# Editing a minibinder against a 3'-5' exonuclease

An isoleucine on an exposed strand marks this site on the target, a 3'-5' exonuclease from an Acholeplasmataceae bacterium. Its backbone pairs with a strand of the 67-residue starting binder, while its side chain meets the binder's helix.

Target: MRYITIDFETANQNLDSACSIGMVIVDDDKVDIRKYLINPNQPFAYSNTLIHGITYEDVKDYPTFKEVWEEIKNEFTNSIVYAHNAPFDMSVLKACINHYNLELPSFKYGCTLQIARRLWKDELVNFRLSTISNFLELKHNHHNALSDALVCVEIINRGMRVMQVDDDQALYKQLGLKHKVL

Starting binder: MIEFDGIEYTIEVEKTNKGKLATYPIRVKEDGFPSTMNLVLTLDADESDEAVLDIVKLLIEVMKRRR

Folding the sequences together gives this model.
Amino acid sequence: MRYITIDFETANQNLDSACSIGMVIVDDDKVDIRKYLINPNQPFAYSNTLIHGITYEDVKDYPTFKEVWEEIKNEFTNSIVYAHNAPFDMSVLKACINHYNLELPSFKYGCTLQIARRLWKDELVNFRLSTISNFLELKHNHHNALSDALVCVEIINRGMRVMQVDDDQALYKQLGLKHKVL
Amino acid sequence: MIEFDGIEYTIEVEKTNKGKLATYPIRVKEDGFPSTMNLVLTLDADESDEAVLDIVKLLIEVMKRRR
Repeated sequence: MRYITIDFETANQNLDSACSIGMVIVDDDKVDIRKYLINPNQPFAYSNTLIHGITYEDVKDYPTFKEVWEEIKNEFTNSIVYAHNAPFDMSVLKACINHYNLELPSFKYGCTLQIARRLWKDELVNFRLSTISNFLELKHNHHNALSDALVCVEIINRGMRVMQVDDDQALYKQLGLKHKVL
Repeated sequence: MIEFDGIEYTIEVEKTNKGKLATYPIRVKEDGFPSTMNLVLTLDADESDEAVLDIVKLLIEVMKRRR
């Protein structure tokens, strides 16, 4: 079983303003966990920084999305990619790729928000990651891209246990969900 | 050292810096015995030891639940 969870943080309301990506690459018993800071070359809105704690000073000397994408792009094409509210993260990814005129990859993706909704429809007031994290009794740093990507792994783990299946694809199918293609 | 459900987790890390990033191969022992967890963490080299430990604790918690 191989899949990836991701989480983007953005500097401002522009979809191409990614300033951080957290990734968890699950490959059977091997787990590779990565957090990259990204220089968006864009201003940071106060409201965004208040949420994730990242400022322009934190990233001004870091690589742009172009360099980070070159490092990570092959991981996406070898796996199904999951994000919490995946349409947002896929929009960020596409906007960043288009901004730097990069080749758009092709990969399947799924949404851990949709997984959580199908599993816990009648038990949660909302499906924000912080609400789900508290429900699952995890102590994590909210609004940290890597911590958020790890919570997504736990959503999949709990879903597989509840639905008595052995992989993420079987889980998604049994919940009546279909992966999309970027 | 981390204890969870009566199991003592010992974590051995070896920080290797490469530019702005640090990589941590994470070796885990459960009650003194090698774990099957094969974990590698990469993040900003300037992250505090406390922040790194918090992520590793969460990672162990999540991976323990996979079994």

Every structure and verdict here comes from prediction, not from measured binding. Each variant edits the template, meaning the best binder so far.

## Glycine in place of Lys20, serine in place of Leu41, valine in place of Ile55

Q: Binder Lys20 rests on target Asp61 and Tyr62, Leu41 on target Ile33, and Ile55 on target Ser147. How do smaller side chains fare?

A: The combination is predicted to be severely harmful, leaving no reliable bound arrangement. Lost packing is a plausible cause, though no single edit can be blamed.

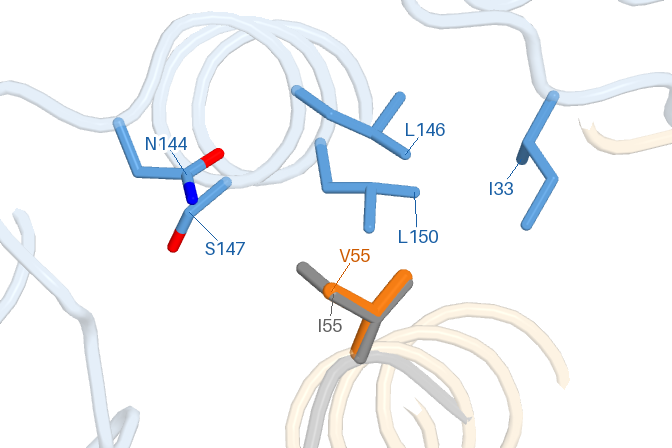
Valine (orange) in place of Ile55 (gray), with target residues (blue) including Leu146, Ser147 and Leu150. Dashes in these pictures mark polar contacts in a single prediction; the discussion ignores those that don't recur across predictions.

## Glutamate in place of Asn38, valine in place of Leu43

Q: On the binder's pairing strand, Asn38 shares backbone hydrogen bonds with target Asp29 and Val31 and contacts Lys30; Leu43 grazes target Lys35. What follows?

A: The pair is predicted to be helpful and enters the template. Those contacts persist, Val43 also grazes target Leu146, and binder Arg66 packs against target Asp28. Glutamate may suit the positive Lys30, but its effect is not isolated.

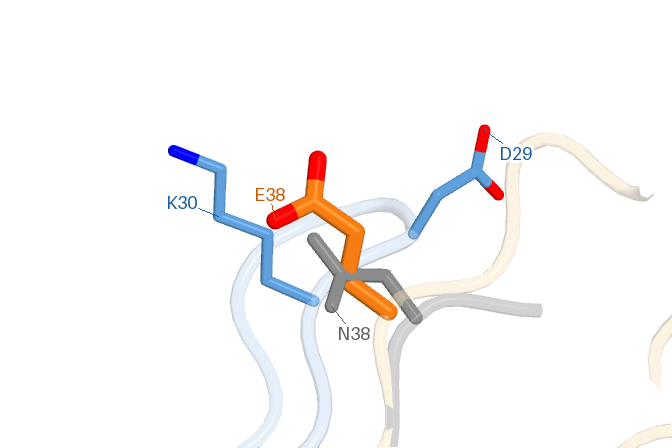
Glutamate in place of Asn38, beside target Asp29 and Lys30.

## Isoleucine in place of Leu58

Q: The binder's helical Leu58 nestles against target Leu138, Ser147 and Leu150. Will an isomer do?

A: This edit is predicted to be harmful. Ile58 keeps target Leu150 but trades the others for Lys139 and His140, suggesting that branching nearer the backbone fits less well.

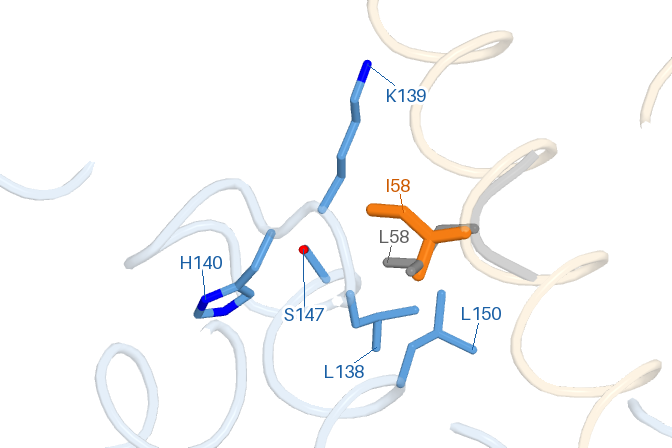
Isoleucine in place of Leu58, among target Leu138, Lys139, His140, Ser147 and Leu150.

## Glutamine in place of Lys29, glutamate in place of Asp49, methionine in place of Glu61

Q: Binder Lys29 and Asp49 lack steady target contacts; helical Glu61 lies against target Leu138. What happens?

A: Predicted to be helpful, all three edits carry forward. Met61 still meets Leu138, plausibly a better partner for a nonpolar side chain. The binder's tail also shifts: Arg65 and Arg66 lose some contacts, while Arg67 gains a backbone hydrogen bond to target Arg158.

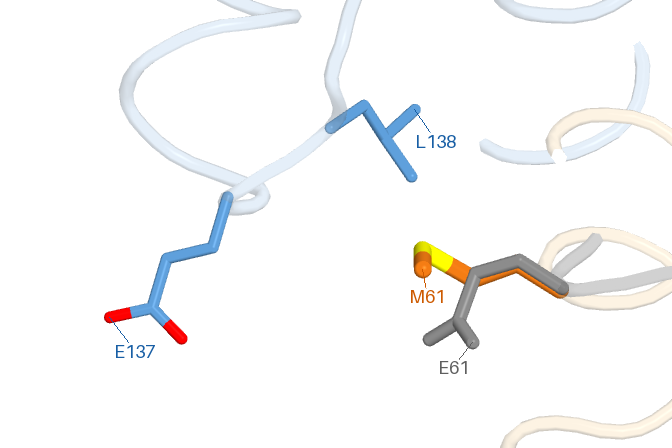
Methionine in place of Glu61, beside target Glu137 and Leu138.

## Valine in place of Leu39, methionine in place of Leu59

Q: Binder Leu39, on the strand, contacts target Val31; helical Leu59 contacts target Ile33 and Leu150. How do these hydrophobic swaps fare?

A: Together they are predicted to be harmful. Met59 keeps both partners, while Val39 only brushes target Val31 and Ile33. Either edit could loosen the fit.

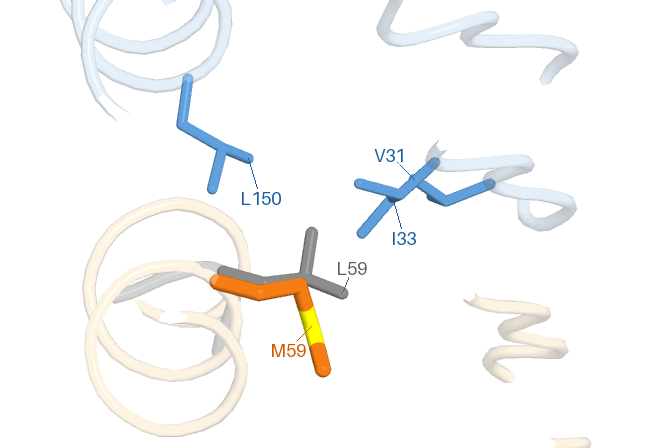
Methionine in place of Leu59, near target Val31, Ile33 and Leu150.

## Phenylalanine in place of Arg66

Q: In the binder's tail, Arg66 makes a backbone hydrogen bond to target Arg161. What does a ring do here?

A: It is predicted to be harmful. Phe66 reaches target Met1, Asn157 and Met160, but the tail loses hydrogen bonds, including those to target Glu137 and Arg158. The new packing apparently cannot repay the rearrangement.

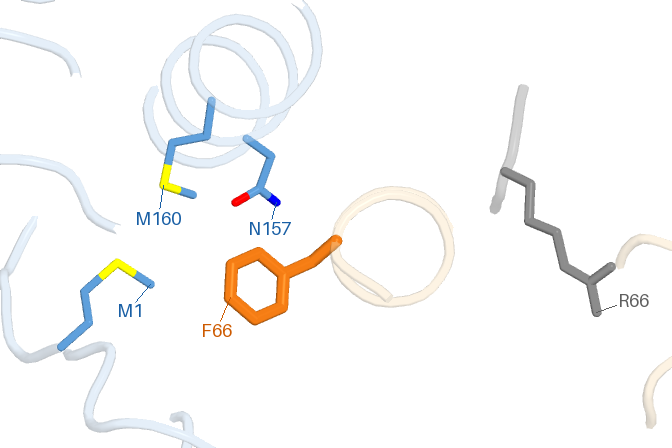
Phenylalanine in place of Arg66, with the old binder overlaid on the new pose, near target Met1, Asn157 and Met160.

## Leucine in place of Met37

Q: The binder's loop residue Met37 skims target Asp29 and Val31. Does editing it matter?

A: Leucine is predicted to be helpful and is kept. It skims only Asp29, but neighboring binder Thr36 now packs against and hydrogen-bonds to that aspartate, so the benefit may be indirect.

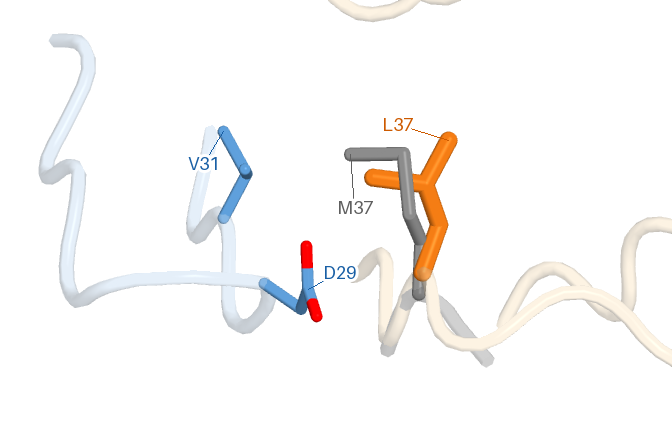
Leucine in place of Met37, near target Asp29 and Val31.

## Glutamine in place of Arg67

Q: The binder's terminal Arg67 has a backbone hydrogen bond to target Arg158. What if its side chain is uncharged?

A: The edit is predicted to be harmless but no gain, so the template stands. Gln67 packs against Arg158 instead, suggesting that the bond is dispensable.

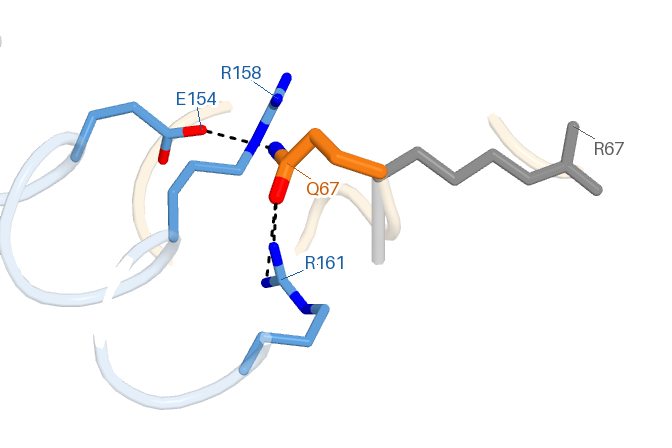
Glutamine in place of Arg67, near target Glu154, Arg158 and Arg161.

## Phenylalanine in place of Lys18

Q: Binder Lys18 occupies a strand and has no steady target contact. How does an aromatic residue fare?

A: Predicted to be neutral, it is not kept. Phe18 finds no lasting partner either, which probably explains the indifference.

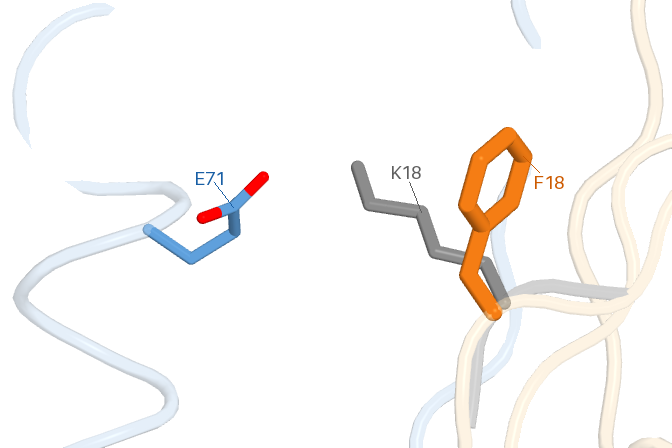
Phenylalanine in place of Lys18, with target Glu71.

## Tyrosine in place of Leu58, aspartate in place of Arg66

Q: Binder Leu58 contacts target Leu138, Ser147 and Leu150; Arg66 has its backbone bond to target Arg161. What results?

A: This variant is predicted to be harmful. Tyr58 loses Ser147, Asp66 merely grazes Arg161, and binder Leu59 and Arg67 lose their links to target Leu150 and Arg158. The bulky ring, the reversed charge or both may be responsible.

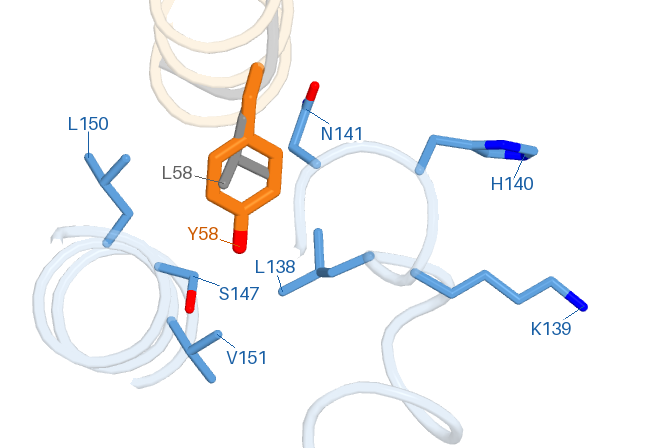
Tyrosine in place of Leu58, with target residues including Leu138, Ser147 and Leu150.

## Valine in place of Ile11, tyrosine in place of Glu38

Q: Binder Ile11 has no steady target contact; Glu38 pairs with target Asp29 and Val31 and touches Lys30. What is the effect?

A: The edits are predicted to be very harmful. Tyr38 keeps those contacts, Val11 makes none, and the tail's hydrogen bonds rearrange. Contacts hardly explain so large a drop; lost attraction to Lys30 or altered packing within the binder might.

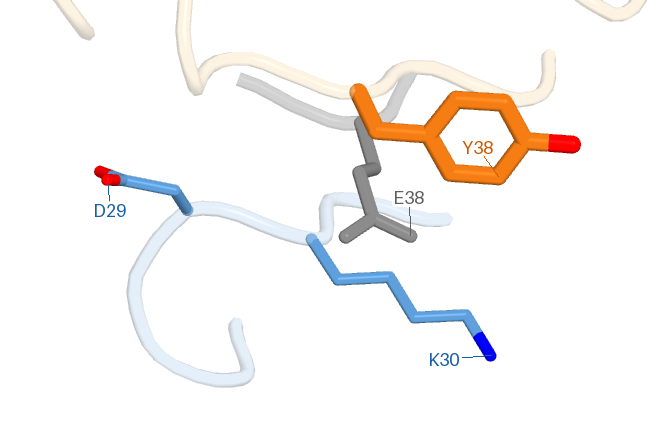
Tyrosine in place of Glu38, beside target Asp29 and Lys30.

## Serine in place of Thr42

Q: Binder Thr42 shares backbone hydrogen bonds with target Ile33 and Lys35 and leans on Arg34. Does one methyl group matter?

A: Removing it is predicted to be harmful. Ser42 retains every contact, so the cause may be serine's weaker preference for strands.

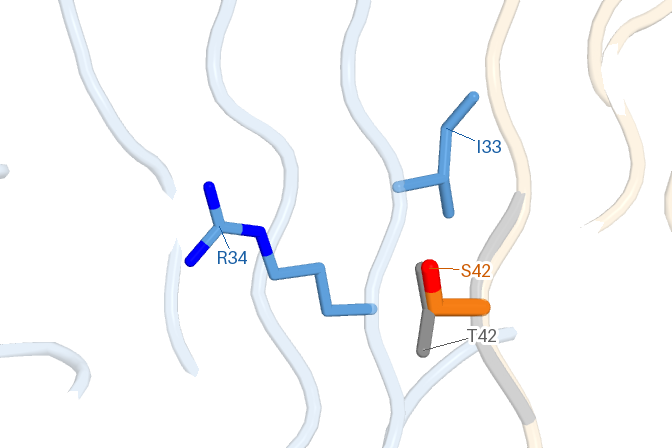
Serine in place of Thr42, beside target Ile33 and Arg34.

## Asparagine in place of Asp44

Q: On the binder's strand, Asp44 touches target Leu37 and Tyr62, hydrogen-bonding to the latter. Can an amide substitute?

A: The swap is predicted to be harmless, without improving the template. Asn44 keeps both packing partners but loses the hydrogen bond, which seems to contribute little.

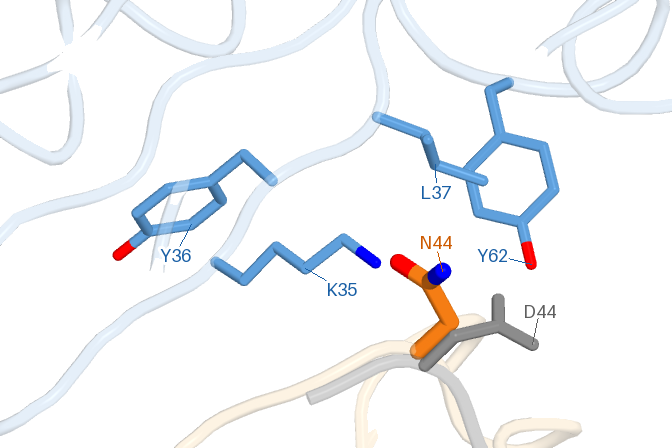
Asparagine in place of Asp44, near target Lys35, Tyr36, Leu37 and Tyr62.

## Isoleucine in place of Leu39

Q: Binder Leu39 sits against target Val31. What does moving its branch point do?

A: Isoleucine is predicted to be helpful and joins the template. It only brushes target Val31 and Ile33, but binder Leu59 now reaches Val31, while binder Arg65 loses a bond to target Arg161. Isoleucine may favor the strand while retaining bulk that valine lacked.

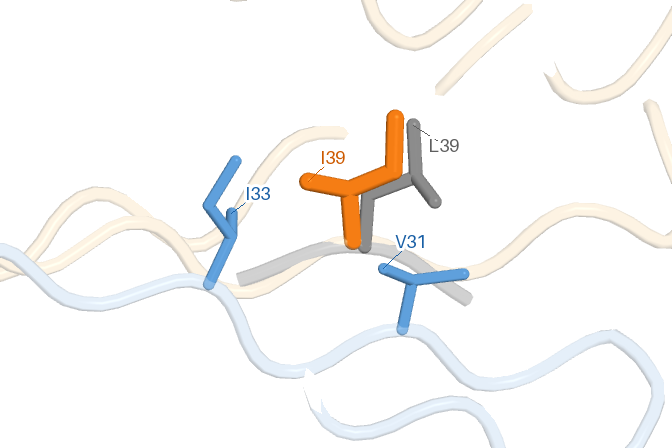
Isoleucine in place of Leu39, beside target Val31 and Ile33.

## Threonine in place of both Val13 and Leu59

Q: The binder's loop residue Val13 lacks steady target contact; Leu59 meets target Val31, Ile33 and Leu150. How do polar replacements fare?

A: They are predicted to be helpful, and both are kept. Thr13 makes no steady contact, and Thr59 retains only Ile33 and Leu150. The contacts do not explain the gain.

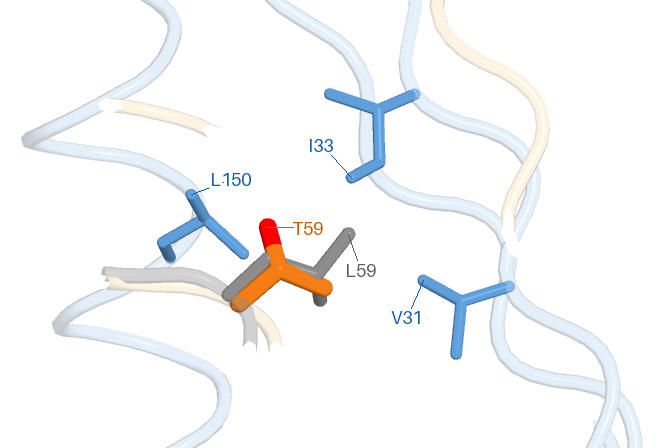
Threonine in place of Leu59, near target Val31, Ile33 and Leu150.

## Methionine in place of Leu37, proline in place of Glu38, threonine in place of Val40

Q: Binder Leu37 skims target Asp29 and Val31, Glu38 pairs with both backbones, and Val40 pairs with target Val31 and Ile33. What happens?

A: The trio is predicted to be harmful. Met37 packs against Val31 and Thr40 keeps its pairing, but Pro38 loses the bond to Asp29. Proline lacks a backbone amide hydrogen, making it a likely, though unproven, contributor.

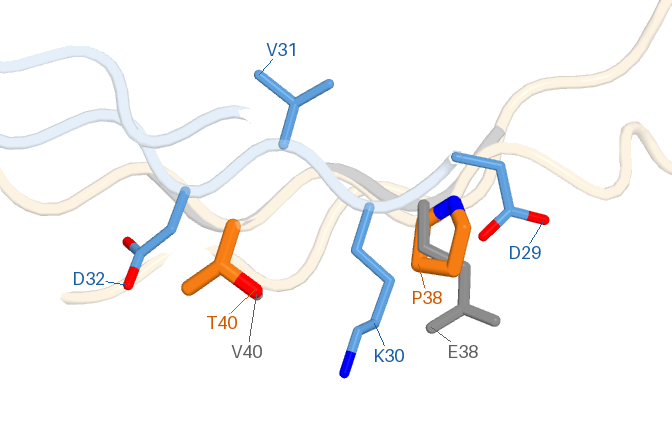
Proline in place of Glu38 and threonine in place of Val40, along target Asp29, Lys30, Val31 and Asp32.

## The resulting design

The best design is the variant that adds Thr13 and Thr59, predicted to be far better than the start. It also carries Gln29, Leu37, Glu38, Ile39, Val43, Glu49 and Met61.

Final binder: MIEFDGIEYTIETEKTNKGKLATYPIRVQEDGFPSTLEIVLTVDADESEEAVLDIVKLTIMVMKRRR

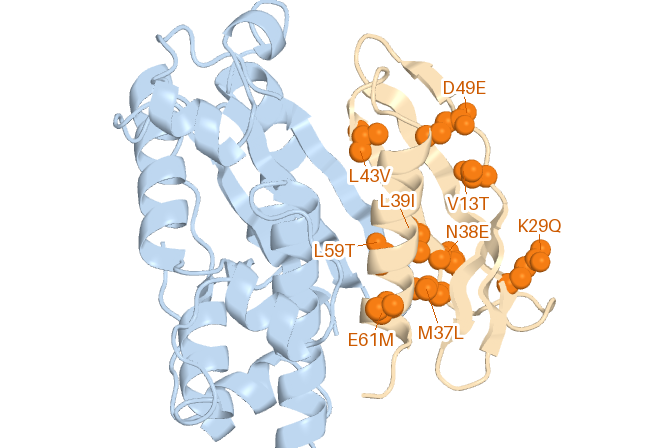
The final complex, with the target pale blue, the binder pale orange and side chains that differ from the start as orange spheres.

## What this target wants

The predictions favor a binder strand whose positions 38, 40 and 42 pair with the target backbone from Asp29 to Lys35. Side chains matter even when that pairing holds: isoleucine beats leucine at 39, and threonine beats serine at 42. Leucine suits loop position 37, and the best design places glutamate at 38, beside target Lys30.

On the binder's helix, they favor leucine at 58, against target Leu138 and Leu150. Binder Ile55, Met61, Val62 and Met63 supply further nonpolar packing, Leu41 and Thr59 meet target Ile33, and Arg65 forms a salt bridge with target Glu154.

They disfavor isoleucine at binder position 58 and phenylalanine in place of Arg66. Evidence from combined edits also cautions against proline or tyrosine at 38, tyrosine at 58, aspartate at 66, and shrinking positions 20, 41 and 55 together.